# Fitting a Minibinder to a Helical Patch on an HNH Endonuclease

How can a small protein grip a surface where greasy and charged side chains sit side by side? Covering nonpolar groups is usually favorable, but covering a charge costs it water, and the binder has to offer something in return. That was the problem posed by a mostly helical site on an HNH endonuclease from Staphylococcaceae.

The target sequence, possibly a single domain: MQIKKRCNKQGCREFVEDVSQAYCEEHKGHTNKQYNQFRETYNKEYVSFYKSTAWRKKRKQALRRDEYICRRCKDEFGLITIATLVDHIQPSKIAWELRLDIDNLQAMCDECHAIKTAEDKIKYNL

The starting minibinder: MTEREIREIVREMLKMSDRDGREYLRRQARRAGLSDEDIAILLTVAEEGGLKPIFKAFLRFVRRQ

Every structure and outcome here was computed rather than measured, so the binding effects could be mistaken.

At the start, binder helix 3 lay against the target's Ile115, Ala118 and Ile122, while helix 4 met its Phe77, Ile115 and several glutamates. Each design mutated the baseline, meaning the best binder up to then.

## 1. I41V and V45F

With I41V and V45F in helix 3, the predicted interface was about equal to the baseline's. Binder Val41 traded the target's Ile122 for Ile115, and the larger Phe45 added target Ala114 and Ala118. The pose shifted and binder Pro53 lost its contacts, so gains and losses may have cancelled. The baseline stayed.

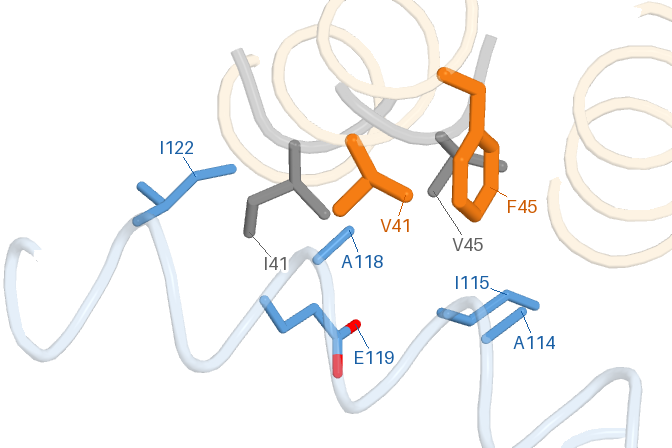
I41V and V45F are shown near target Ala114, Ile115, Ala118 and Ile122, with old side chains gray, new ones orange and target residues blue. These views use one predicted model apiece and draw its polar contacts as dashes; the description keeps to bonds found in a majority of the models.

## 2. P53I and R60Q

Carrying P53I and R60Q in helix 4, the binder was predicted to bind better, and became the baseline. Binder Ile53 touched target Glu111 and Ala114, as proline had. Gln60 gave up salt bridges to target Glu76 and Glu119 but escaped a like charge, target Arg72, while binder Arg64 picked up Glu119. Neither mutation could be credited alone.

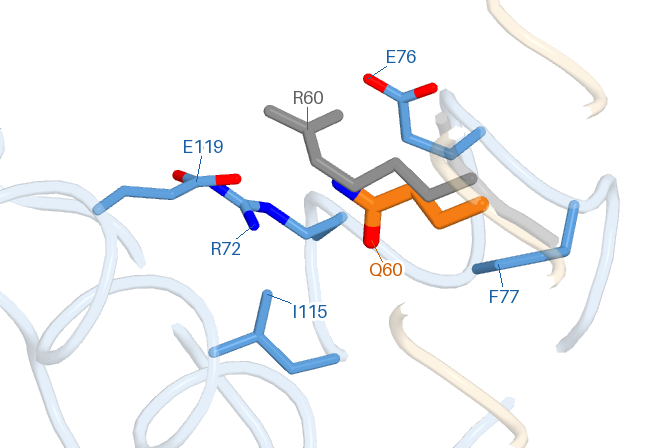
R60Q is shown with target Arg72, Glu76, Phe77 and Glu119.

## 3. K56Y

Modelling K56Y suggested far poorer binding, and it was dropped. Binder Lys56 had laid its chain against target Phe77 and Ile115 and formed a salt bridge with Glu111. Tyrosine only rested against Glu111, so its rigid, neutral ring apparently replaced neither role.

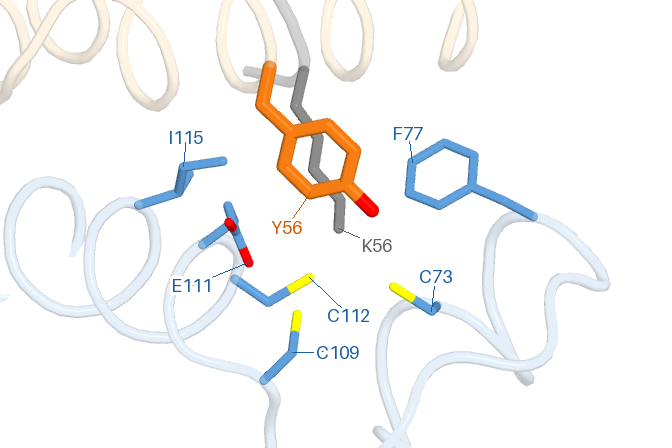
K56Y is shown with target Phe77, Glu111 and Ile115.

## 4. A57S and Q60F

The interface with A57S and Q60F was predicted to be worse, and the baseline held. Binder Ser57 still touched target Ile115, though with a more polar group. Phe60 kept target Phe77 and reached Ile115, but left Arg72 and Glu76, perhaps sacrificing the polar edge of the site.

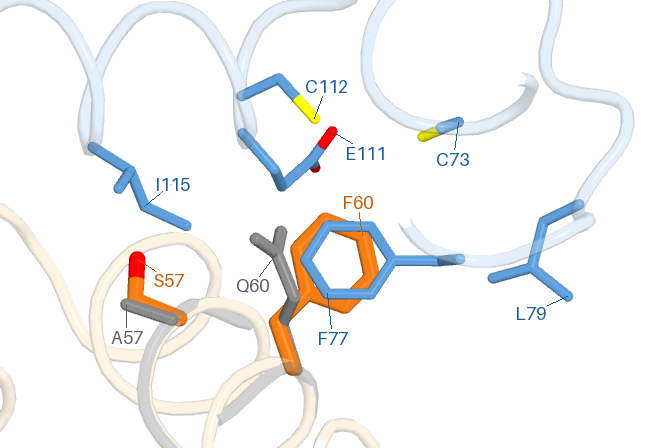
Q60F and A57S are shown near target Phe77 and Ile115, with the old binder overlaid on the new pose.

## 5. V45R and K56T

Carrying V45R and K56T, the binder was expected to bind far worse, and was set aside. No reliable arrangement of the complex emerged. Plausibly, arginine put a charge beside target Ile115 and Ala118, which valine had only grazed, while threonine could not preserve the salt bridge to target Glu111.

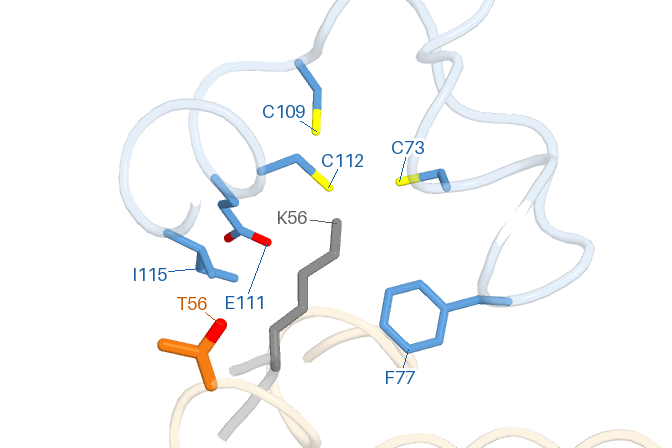
K56T is shown with target Phe77, Glu111 and Ile115.

## 6. A57I and R64E

Modelling A57I with R64E suggested much poorer binding, and neither was kept. Without a trustworthy pose, only the old contacts offered clues. Binder Ala57 had sat against target Ile115, where isoleucine might not fit. Binder Arg64 had paired with target Glu76 and Glu119, which glutamate would tend to repel.

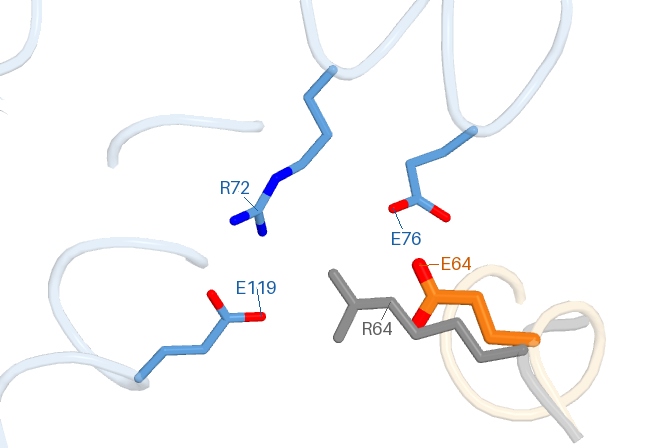
R64E is shown near target Arg72, Glu76 and Glu119, with the variant overlaid on the earlier pose.

## 7. I41M

With I41M, the predicted interface fell far below the baseline's, and the mutation was discarded. Binder Ile41 had nestled against target Ala118, Glu119 and Ile122. Methionine is also nonpolar, yet the binder found no convincing placement. Losing a compact, branched shape may have mattered.

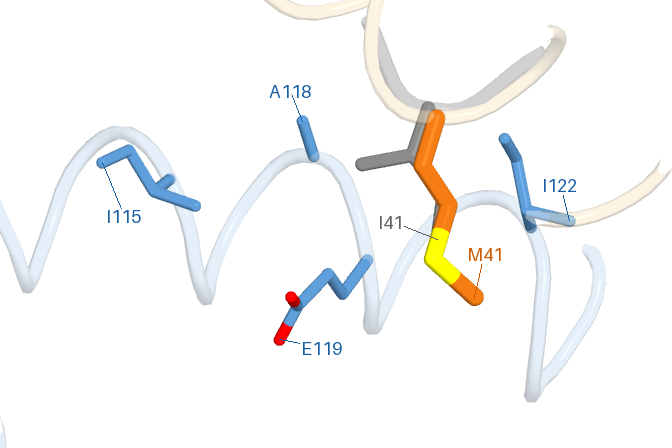
I41M is shown with target Ala118, Glu119 and Ile122.

## 8. V45A and K52A

Carrying V45A and K52A, the binder was predicted to bind far worse, so the baseline remained. Ala52, in helix 4, lost lysine's salt bridge to target Glu111, and binder Lys56 also stopped packing against that glutamate. Position 45 made little contact before or after, although trimming it could have affected the binder's own packing.

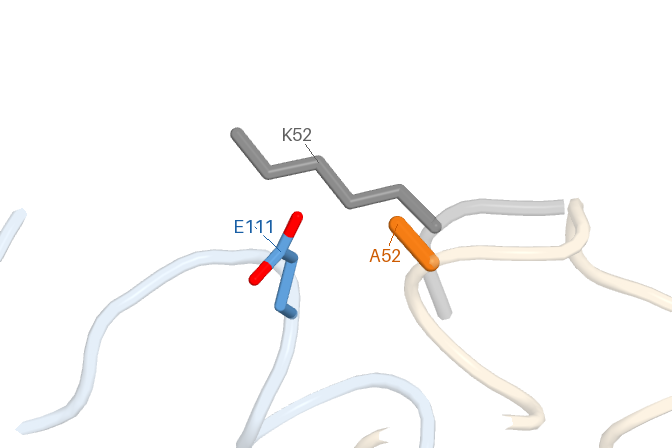
K52A is shown with target Glu111.

## 9. K56E and L59Y

Modelling K56E and L59Y suggested far weaker binding, and both were dropped. The complex had no dependable pose. Binder Glu56 would bring a negative charge toward target Glu111, and Tyr59 would need more room than leucine beside target Phe77. Either could have been responsible.

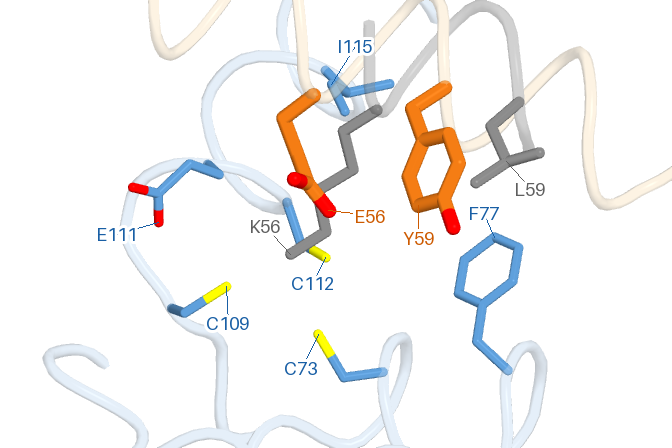
K56E and L59Y are shown with target Phe77, Glu111 and Ile115.

## 10. T44I and Q60R

The interface with T44I and Q60R was predicted to be better, making this the new baseline. Binder Ile44 kept target Ala118 and added Ile122, a natural match for a nonpolar side chain. The pose shifted, and the restored Arg60 now lay along target Phe77, Leu79 and Glu111, away from Arg72. Arginine thus had different neighbors than at the start, though its contribution was not isolated.

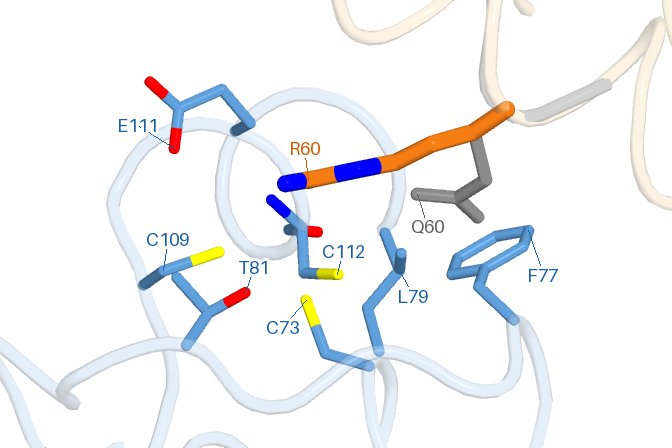
Q60R is shown near target Phe77, Leu79 and Glu111, with the old binder overlaid on the new pose.

## 11. I44E and K52R

Carrying I44E and K52R, the binder was expected to bind far worse, and was not retained. Both residues formed salt bridges, Glu44 with target Lys121 and Arg52 with target Glu111. However, position 44 lost target Ile122, and a shifted pose returned binder Arg60 to the vicinity of target Arg72. The new charge pairs apparently could not compensate.

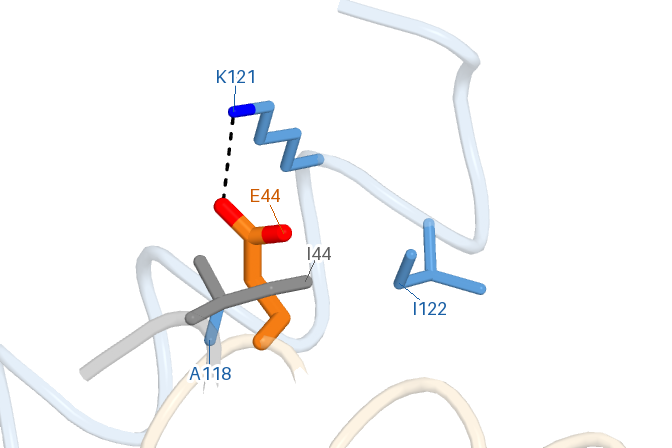
I44E is shown with target Ala118, Lys121 and Ile122.

## 12. A40R and V45L

Modelling A40R and V45L in helix 3 suggested far poorer binding, leaving the baseline in place. Binder Arg40 reached target Ile122, and Leu45 exchanged target Ala114 for Ile115 and Ala118. As the pose moved, binder Ile41 lost Ile115 and Ile44 lost Ala118. The added bulk may have unseated the helix.

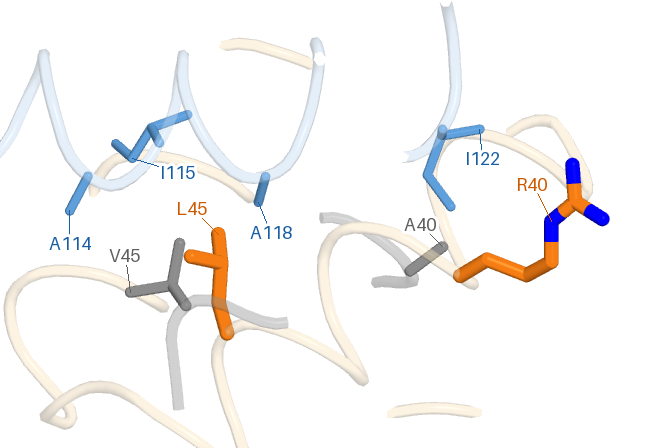
V45L and A40R are shown with target Ala114, Ile115, Ala118 and Ile122.

## 13. K56N

With K56N, the predicted interface improved, and this design became the baseline. In the pose inherited from design 10, binder Lys56 had merely leaned on target Glu111, with no salt bridge. Asparagine kept that contact and added a hydrogen bond, so a short, well-placed amide seemed to serve better than an unpaired charge.

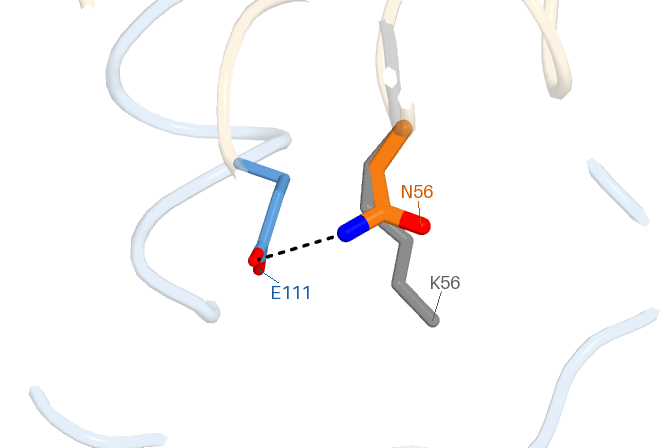
K56N is shown with target Glu111.

## 14. K52P and N56L

Carrying K52P and N56L, the binder was predicted to bind far worse, and both were discarded. No credible pose was found. Leucine could not supply the side-chain hydrogen bond to target Glu111. Binder Lys52 had only brushed that residue, but proline might have distorted helix 4.

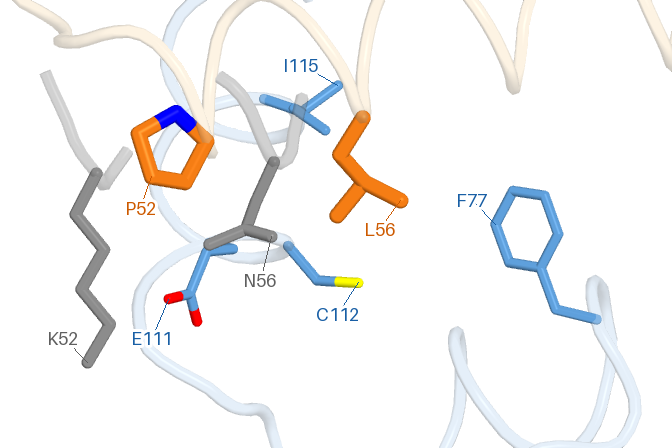
N56L and K52P are shown with target Phe77, Glu111 and Ile115.

## 15. I41K and I44K

Modelling I41K and I44K suggested much weaker binding, and the baseline stood. Binder Lys41 paired with target Glu119 but lost Ile115, while Lys44 left target Ile122 for the like-charged Lys121. Binder Asn56 and Arg60 also lost their bonds to target Glu111. Charge seemed a poor substitute for nonpolar packing here.

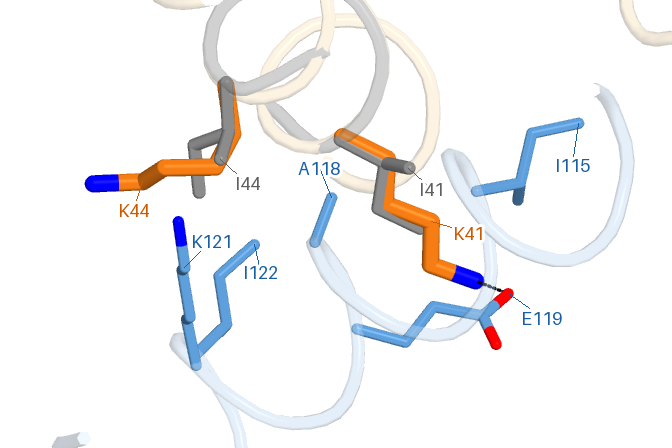
I41K and I44K are shown with target Ile115, Glu119, Lys121 and Ile122.

## 16. N56R

The interface with N56R was predicted to be worse, so asparagine stayed. Binder Arg56 formed a salt bridge to target Glu111, but binder Arg60 lost its own. The two arginines probably competed for one carboxylate, which asparagine had been able to share.

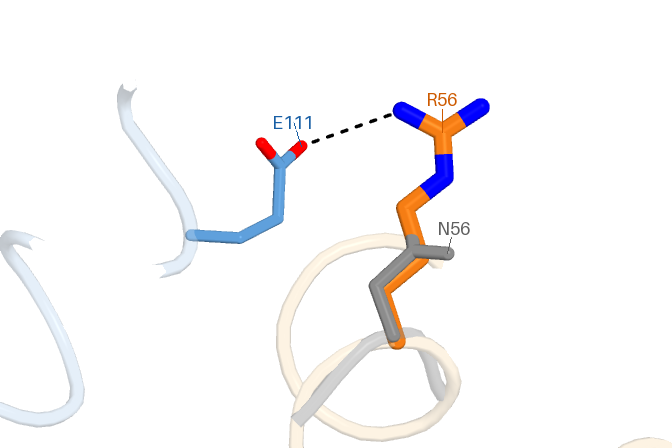
N56R is shown with target Glu111.

## What the predictions favored

The best binder was design 13, with a confidently modelled interface and far better predicted binding than the start. Its net mutations were T44I, P53I and K56N.

The final sequence: MTEREIREIVREMLKMSDRDGREYLRRQARRAGLSDEDIAILLIVAEEGGLKIIFNAFLRFVRRQ

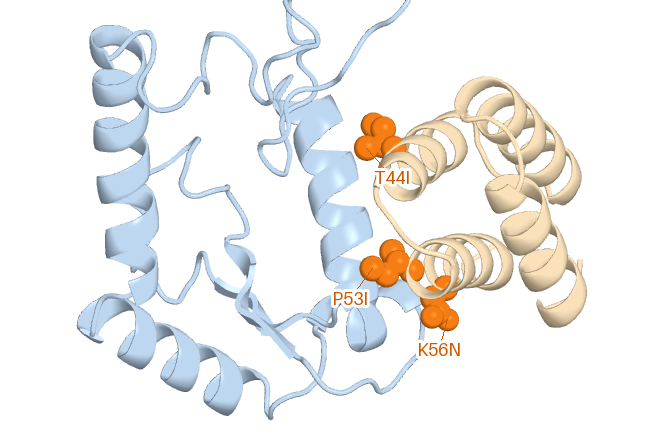
The final complex is shown with the target pale blue, the binder pale orange and side chains differing from the start as orange spheres.

On binder helix 3, the predictions favored branched, nonpolar residues: Ile41 against target Ile115, Ile44 against Ala118 and Ile122, and Val45 against Ala114 and Ile115. On helix 4, small Ala57 and aromatic Phe61 covered target Ile115, with Phe61 also meeting Phe77. Binder Ile53 made no notable final contact, and its role remained uncertain.

Around that nonpolar center, they favored well-placed partners for the target's glutamates. Binder Asn56 donated a hydrogen bond to Glu111, Arg60 paired with the same residue while lying along Phe77 and Leu79, and Arg64 paired with Glu76 despite the nearby target Arg72.

They disfavored methionine at binder position 41, and tyrosine or arginine at 56. With less certainty, because those mutations came in pairs, they also disfavored charges at 41, 44 or 45 and acids at 56 or 64. Above all, they argued against adding a salt bridge at the expense of nonpolar packing or an existing bond to Glu111.